Target, the DUF5615 domain-containing protein from Poribacteria bacterium: MNKYQIRFLLDENTSHVIRDGLKRRQPEVEVRVIGSEGVPPISTKDEEILKFLEREGYILVSSNRSTMPIHLQAHLKKGRHIPGILLLRPRVSYQQIIDTLELICLASVPEDFRDQITYIPY

Starting nanobody, numbered sequentially along the chain: EVQLVESGGGLVQTGDSLRLSCAASGSRSPFKLSAWFRQAPGKQRELVARVRDDGSANYADFAKVRFTISRDTAKQTVYLQMSSLRPEDTAVYYCAVMLKSLSYWGQGTQVTVSS

This is the structural model for those sequences.
């Protein structure tokens, strides 16, 4: 059983409808938002977000970090790792995002997204 | 629009076998991840089995010996072969698939195993 092995960190601009919808379905899943207590503040640079993801074990969900691929490559070249990054493309519905995050937290293992950027949808 | 339809559930007796099917319509994209879940009355939904696009499969402990997940990519269909069924396998079974990094869930099919 791999229930709740995956933890999500949402970018500050990601709709709270996504967090609320996922929590309604899976109340014990950990979902945090950038800028809240205990996670990186708003305006934290990509390099420092990557260190936080690695240290604290979060998959980042974001829609607007276009330079993140460059920073991830630099992070990996240093021998570092991350649980994963999910980048949301335009026109994907909140329902589709919530369904996808739910399947990930219920059926995935950390290795499925490790050290990768996954676009939603491709 | 992608939709999943489960079928193959029903009422069976202890020791019987069933094959559940989950067919996707509205897309010809390969399934990156396919999974079956079950939920008995008063219980949380639990993973039964999952299979990735590379063919690797993982099973819950209760399913490892008795159940097999498989795919028919030409038919865009995911299967769960259930053998040696027991009353504790009684549940609604749901399929879920990931296509193009989005997931889709079926509405569920009832499996009832009597003694």
């Amino acid at each position: 059983m791999n229930k709740y092995q995956i933890r999500f960190l949402l970018d500050e601009n990601t709709s709270h409808v996504i967090r609320d919808g996922l929590k309604r379905r899976q109340p014990e899943v950990e979902v945090r938002v950038i800028g809240s207590e205990g996670v990186p503040p708003i305006s934290t640079k990509d390099e420092e977000i990557l260190k936080f993801l690695e240290r604290e074990g979060y998959i980042l969900v974001s829609s607007n970090r276009s330079t993140m691929p460059i920073h991830l490559q630099a992070h990996l070249k240093k021998g570092r790792h991350i649980p994963g990054i999910l980048l949301l493309r335009p026109r994907v519905s909140y329902q589709q995002i919530i369904d996808t995050l739910e399947l990930i937290c219920l059926a995935s293992v950390p290795e499925d997204f490790r050290d990768q950027i996954t676009y939603i949808p491709y | 629009e992608v939709q999943l339809v489960e079928s193959g559930g029903g009422l069976v007796q202890t020791g019987d076998s069933l094959r559940l099917s989950c067919a996707a319509s509205g897309s010809r994209s390969p399934f990156k991840l396919s999974a079956w879940f079950r939920q008995a009355p008063g219980k949380q939904r639990e993973l039964v089995a999952r299979v990735r696009d590379d063919g690797s499969a993982n099973y819950a402990d209760f399913a490892k010996v008795r159940f097999t997940i498989s795919r028919d990519t030409a038919k865009q269909t995911v299967y769960l072969q259930m053998s040696s069924l027991r009353p504790e396998d009684t549940a609604v079974y749901y399929c879920a698939v990931m296509l193009k990094s989005l997931s889709y869930w079926g509405q569920g099919t009832q499996v009832t195993v009597s003694s």

All structures and binding outcomes here are computed rather than measured.

## Mutant 1

Does swapping the binder's leucine 33 to asparagine, alanine 35 to leucine, arginine 52 to glycine and serine 101 to asparagine improve recognition of the target?

Prediction: No, recognition worsens sharply. Originally, Leu33 in CDR1 rests against the target's helical Leu103 and Ala107, and Arg52 in CDR2 forms a salt bridge with target Asp112. The mutant has no reliable pose, and no single swap can be blamed.

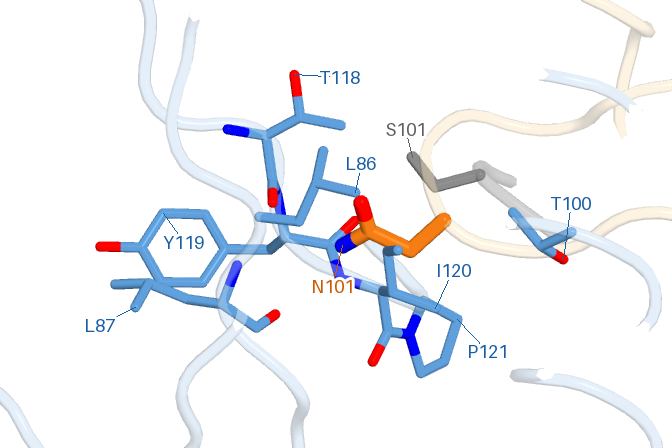
Serine 101 to asparagine, overlaid near target Tyr119 and Ile120, with old side chains gray, new ones orange and target residues blue. The close-ups each come from a single predicted structure, whose polar contacts are dashed; the text counts only contacts that most of the models share.

## Mutant 2

Is binding preserved, improved or reduced after swapping alanine 96 to valine, valine 97 to leucine, serine 101 to proline and leucine 102 to phenylalanine, all in CDR3?

Prediction: Reduced. Ser101 hydrogen-bonds to the backbone of target Tyr119, and Leu102 nestles against target Gln96, Ile120 and Pro121. Their replacements only graze target Tyr122, suggesting a weaker grip on the target's final strand.

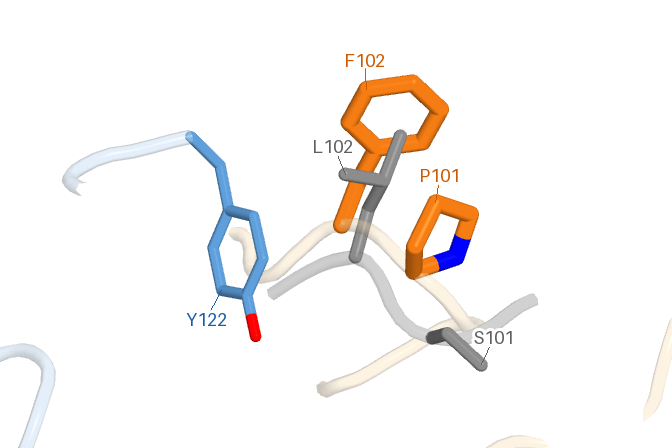
Serine 101 to proline and leucine 102 to phenylalanine, overlaid near target Tyr122.

## Mutant 3

Would swapping leucine 102 to isoleucine, alone, improve on the best design so far?

Prediction: No, a step backward. Isoleucine loses leucine's packing and merely brushes target Tyr122, and new contacts elsewhere do not compensate. Since both residues are hydrophobic, shape probably matters: isoleucine branches closer to the backbone.

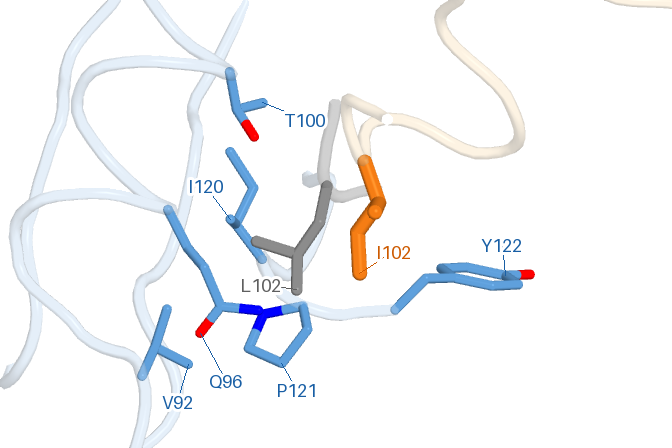
Leucine 102 to isoleucine, near target Gln96, Ile120 and Pro121.

## Mutant 4

Do the swaps arginine 52 to serine, methionine 98 to leucine, serine 101 to threonine and serine 103 to arginine leave affinity intact?

Prediction: No, affinity drops steeply, and no dependable pose emerges. Losing the Asp112 salt bridge may contribute, as may putting bulky arginine where Ser103 hydrogen-bonds to target Asp99 and Thr100.

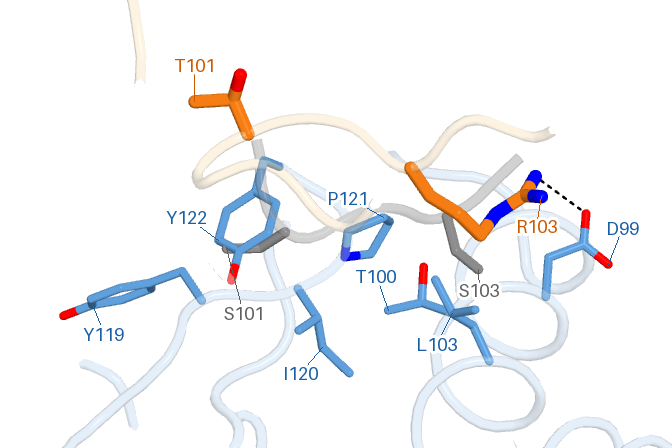
Serine 103 to arginine and serine 101 to threonine, near target Thr100 and Tyr119.

## Mutant 5

Would swapping arginine 50 to tyrosine, arginine 52 to glutamine, serine 103 to tyrosine and tyrosine 104 to serine compromise the binder's hold?

Prediction: Unlikely; the hold probably stays about the same. In a shifted pose, the binder's Lys32 replaces Arg52 as partner to target Asp112. Tyr50 meets target Leu106, while Tyr103 keeps a hydrogen bond to target Thr100 and reaches Pro121 and Tyr122. Gains seem to balance losses, and the starting design stays.

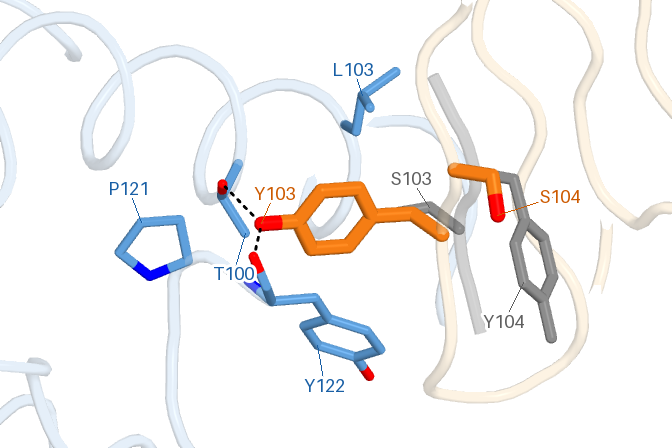
Serine 103 to tyrosine and tyrosine 104 to serine, overlaid near target Thr100 and Tyr122.

## Mutant 6

Does swapping methionine 98 to leucine, alone, improve recognition?

Prediction: Yes, recognition improves greatly. This CDR3 residue keeps its contact with target Leu103 and trades Ile104 for Phe113, while the binder's Lys32 gains contacts with target Asp112 and Phe113. Less flexible than methionine, leucine may settle more readily onto this hydrophobic patch. The swap is carried forward.

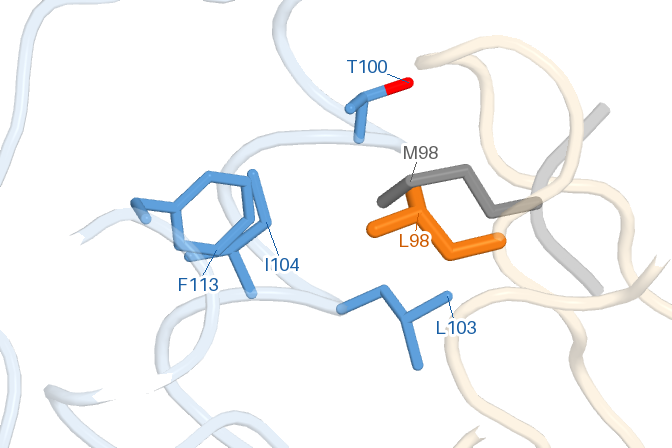
Methionine 98 to leucine, near target Leu103, Ile104 and Phe113.

## Mutant 7

Is binding preserved, improved or reduced after swapping leucine 33 to methionine, alanine 35 to valine, arginine 50 to glycine and arginine 52 to valine?

Prediction: Greatly reduced, with no trustworthy pose. The original residues face the target around Ala107 and Asp112. Removing both arginines strips positive charge from beside that aspartate, one plausible cause among several.

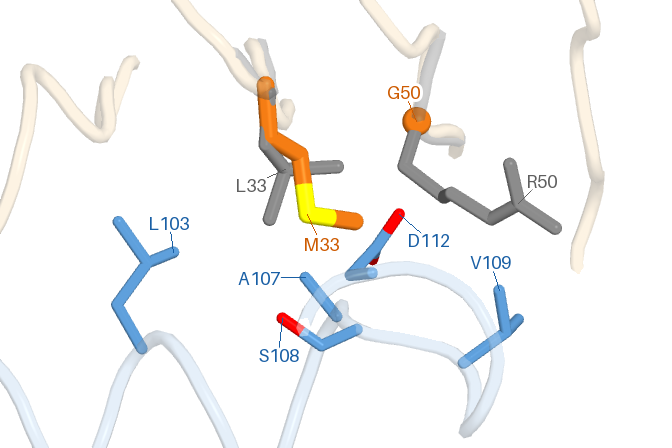
Leucine 33 to methionine and arginine 50 to glycine, overlaid near target Ala107 and Asp112.

## Mutant 8

Would swapping leucine 102 to aspartate improve on the best design so far?

Prediction: No, a long step backward. Aspartate gives up packing against target Pro121 and hydrogen-bonds to the backbone of Tyr122. The pose shifts, and the binder's Lys32 loses target Asp112 and Phe113. A charge seems ill suited to this largely nonpolar site.

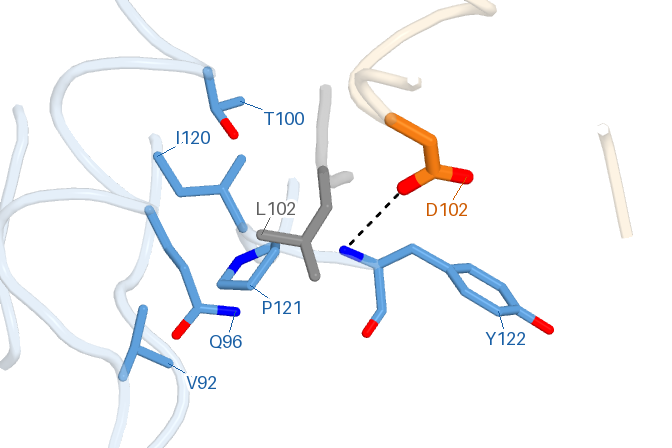
Leucine 102 to aspartate, near target Pro121 and Tyr122.

## Mutant 9

Does swapping alanine 96 to phenylalanine leave affinity intact?

Prediction: No, affinity plummets, and the binder cannot be placed reliably. Alanine's methyl group already touches target Leu103, so there is probably no room for a ring.

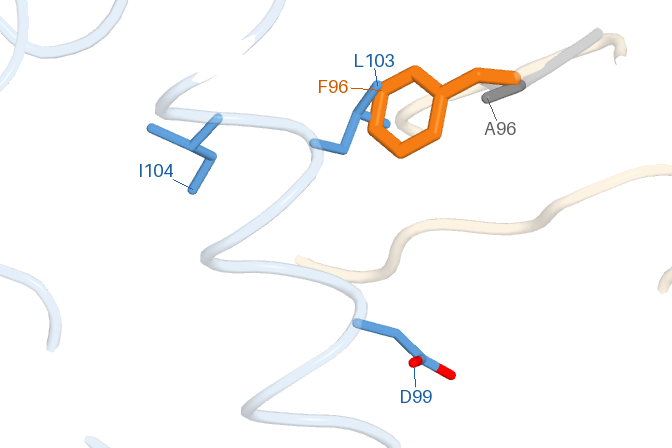
Alanine 96 to phenylalanine, overlaid near target Leu103.

## Mutant 10

Would swapping serine 29 to phenylalanine, lysine 32 to serine, lysine 100 to arginine and serine 101 to asparagine compromise the hold?

Prediction: Unlikely; the hold probably tightens. Phe29 gives CDR1 a contact with the target's last residue, Tyr122, and Arg100 adds a hydrogen bond to that residue's backbone. Asn101 keeps the bond to target Tyr119 and also touches Thr118. These gains apparently outweigh losing Lys32's contacts, though no swap can take individual credit. All four are kept.

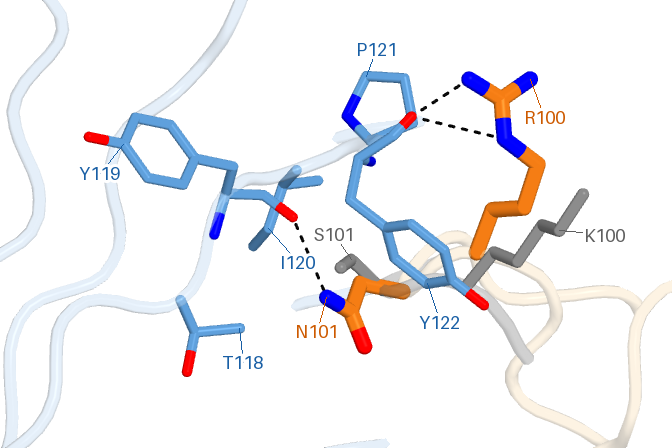
Serine 101 to asparagine and lysine 100 to arginine, near target Thr118, Tyr119 and Tyr122.

## Mutant 11

Does swapping asparagine 101 to isoleucine improve recognition?

Prediction: No, recognition worsens markedly. Isoleucine finds target Phe113, but its side chain cannot hydrogen-bond to the backbone of Tyr119. The pose shifts, breaking Arg52's salt bridge and Arg100's bonds to target Tyr122. A polar side chain at 101 probably helps align the loop.

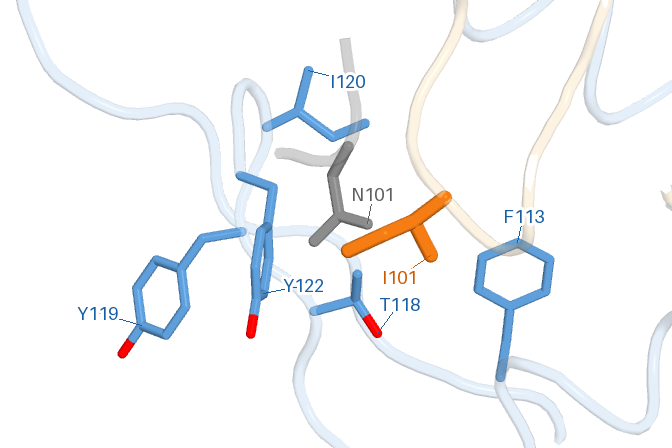
Asparagine 101 to isoleucine, near target Phe113, Tyr119 and Tyr122.

## Mutant 12

Is binding preserved, improved or reduced after swapping arginine 50 to histidine, arginine 52 to lysine, arginine 100 to lysine and leucine 102 to isoleucine?

Prediction: Severely reduced, leaving no credible pose. The swaps look conservative, but Arg50 and Arg52 both pair with target Asp112 in the best design so far, and isoleucine at 102 has already fared poorly alone.

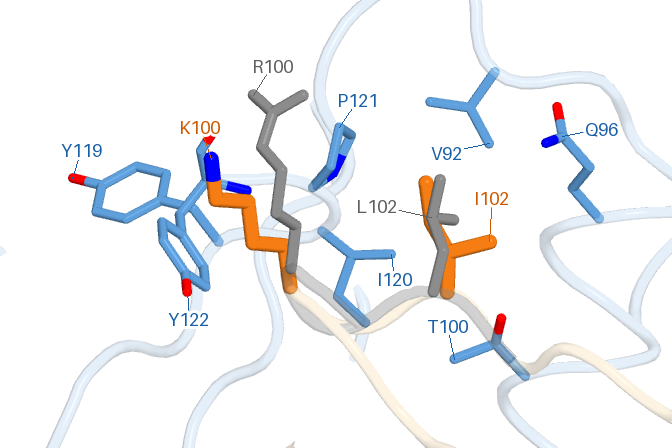
Leucine 102 to isoleucine and arginine 100 to lysine, overlaid near target Ile120, Pro121 and Tyr122.

## Mutant 13

Would swapping phenylalanine 29 to leucine, leucine 33 to proline, arginine 100 to glutamine and asparagine 101 to glycine improve on the best design so far?

Prediction: No, a major step backward, with the pose uncertain. Three of the replaced residues touch target Tyr122, and glycine has no side chain to bond with Tyr119. Proline might also distort CDR1.

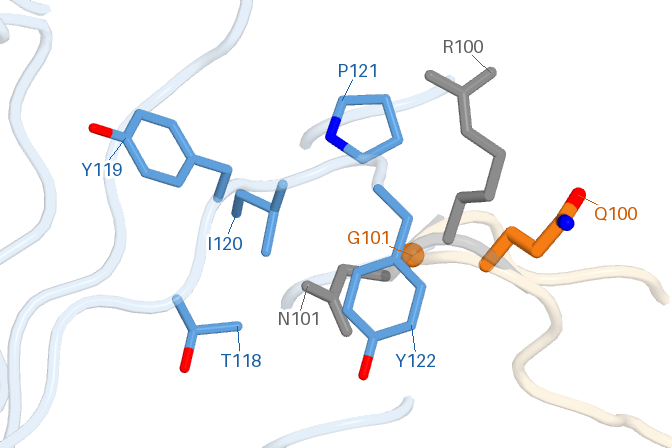
Asparagine 101 to glycine and arginine 100 to glutamine, near target Tyr119 and Tyr122.

## Mutant 14

Do the swaps phenylalanine 29 to serine, proline 30 to threonine, leucine 33 to isoleucine and alanine 57 to isoleucine leave affinity intact?

Prediction: Yes, affinity is roughly intact. Ile33 still meets target Ala107, and positions 30 and 57 make no lasting contact either way. Phe29's contact with target Tyr122 disappears, so it may be dispensable, or offset by a new salt bridge from framework Arg45 to target Glu102. The swaps are not kept.

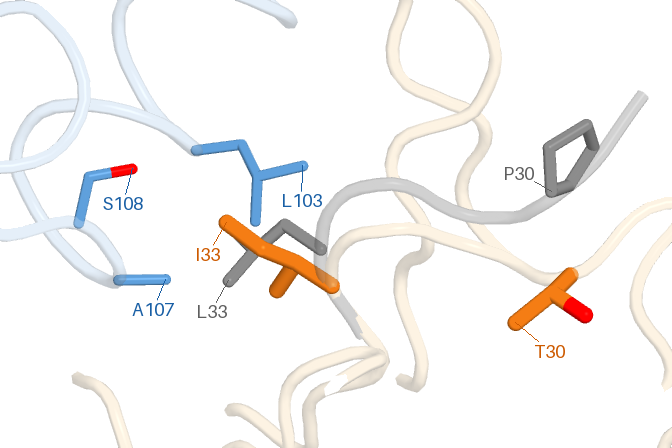
Leucine 33 to isoleucine and proline 30 to threonine, with target Leu103 and Ala107.

## Mutant 15

Would swapping arginine 50 to leucine compromise the hold?

Prediction: Yes, probably severely. No convincing pose remains once this salt bridge to target Asp112 is removed. The design seems to need a polar residue here, although mutant 5 manages with uncharged tyrosine in a different arrangement.

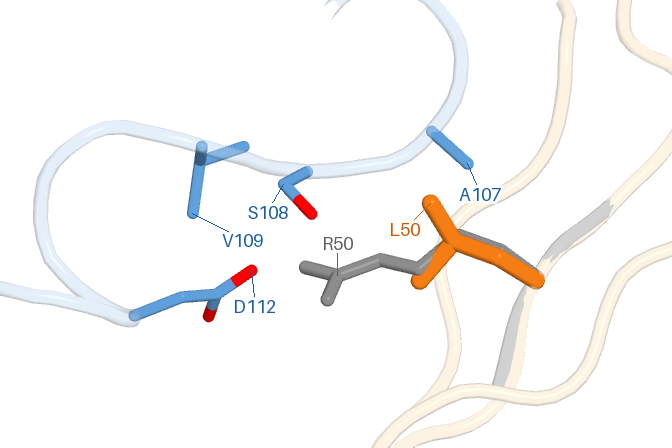
Arginine 50 to leucine, overlaid near target Ala107 and Asp112.

## Mutant 16

Does swapping serine 103 to glycine improve recognition?

Prediction: Yes, recognition improves. Glycine sheds serine's side-chain contacts but keeps the backbone hydrogen bond to target Thr100. Nearby, Leu98 gains target Ile104, Arg100 gains Pro121, and framework Trp105 bonds to the backbone of target Asp99. Glycine may let CDR3 seat better in this pose, and it is carried forward.

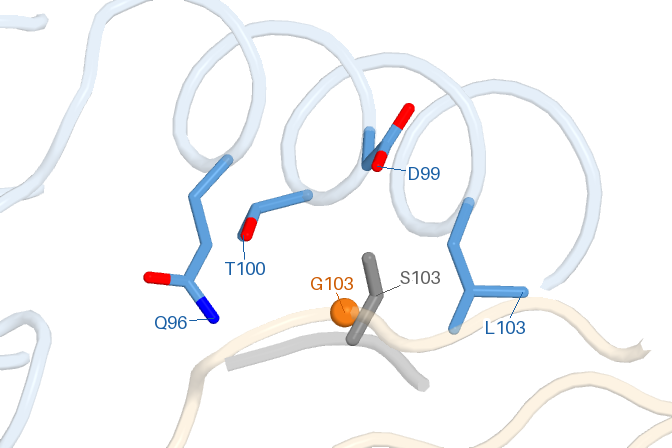
Serine 103 to glycine, near target Asp99, Thr100 and Leu103.

## Mutant 17

Is binding preserved, improved or reduced after swapping leucine 33 to tryptophan?

Prediction: Reduced. Tryptophan touches target Leu103 as well as Ala107, but the binder's Leu98 loses target Ile104. The large ring may disturb the packing beside it.

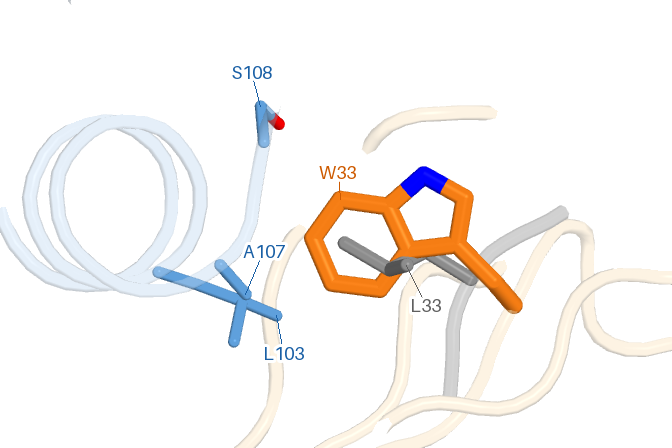
Leucine 33 to tryptophan, near target Leu103 and Ala107.

## Mutant 18

Would swapping alanine 96 to valine, leucine 98 to proline, asparagine 101 to tyrosine and glycine 103 to aspartate improve on the best design so far?

Prediction: No, a large step backward. The binder adopts a different pose, in which Val96 and Pro98 leave target Leu103, and Tyr101 and Asp103 make no stable contact. CDR3 loses its anchors on helix and strand together.

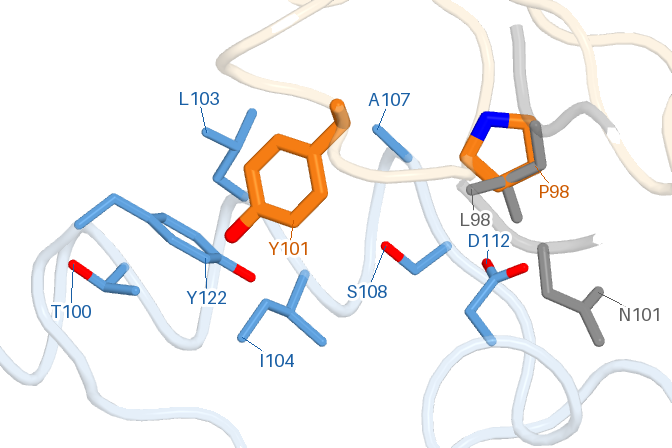
Asparagine 101 to tyrosine and leucine 98 to proline, overlaid with target Leu103, Asp112 and Tyr122.

## What this target wants

The best design overall is mutant 16, predicted to bind far better than the starting nanobody, with a confidently modelled interface. It carries Phe29, Ser32, Leu98, Arg100, Asn101 and Gly103.

Final sequence: EVQLVESGGGLVQTGDSLRLSCAASGSRFPFSLSAWFRQAPGKQRELVARVRDDGSANYADFAKVRFTISRDTAKQTVYLQMSSLRPEDTAVYYCAVLLRNLGYWGQGTQVTVSS

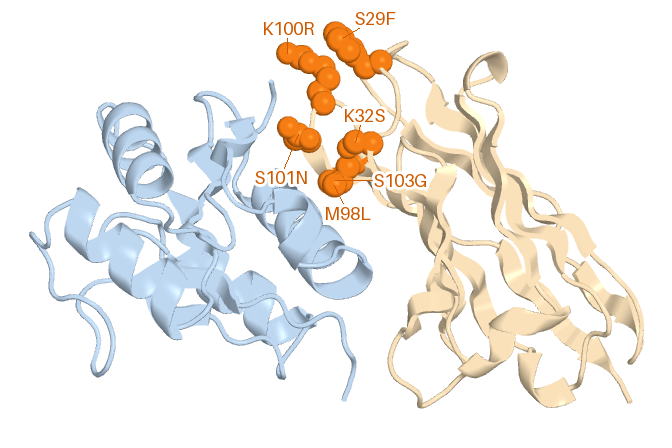
The final complex, with the target pale blue, the binder pale orange and changed side chains as orange spheres.

The predictions favor closely fitted hydrophobic residues around target Leu103, Ile104, Leu106 and Ala107: leucine at binder position 98, alanine at 96 and a medium aliphatic side chain at 33, alongside framework Phe37 and Trp105. Glycine does best at 103, where the backbone bonds to target Thr100.

At the target's far end, they favor a small polar side chain at 101 to bond with Tyr119, leucine at 102 against Ile120 and Pro121, and a backbone bond from 100 to Tyr122. In CDR2, they favor arginines at 50 and 52, near target Ala107 and Asp112.

They disfavor bulky rings at 33 and 96, isoleucine at 101, isoleucine or aspartate at 102, and leucine at 50. An added contact is not enough if it unsettles those around it.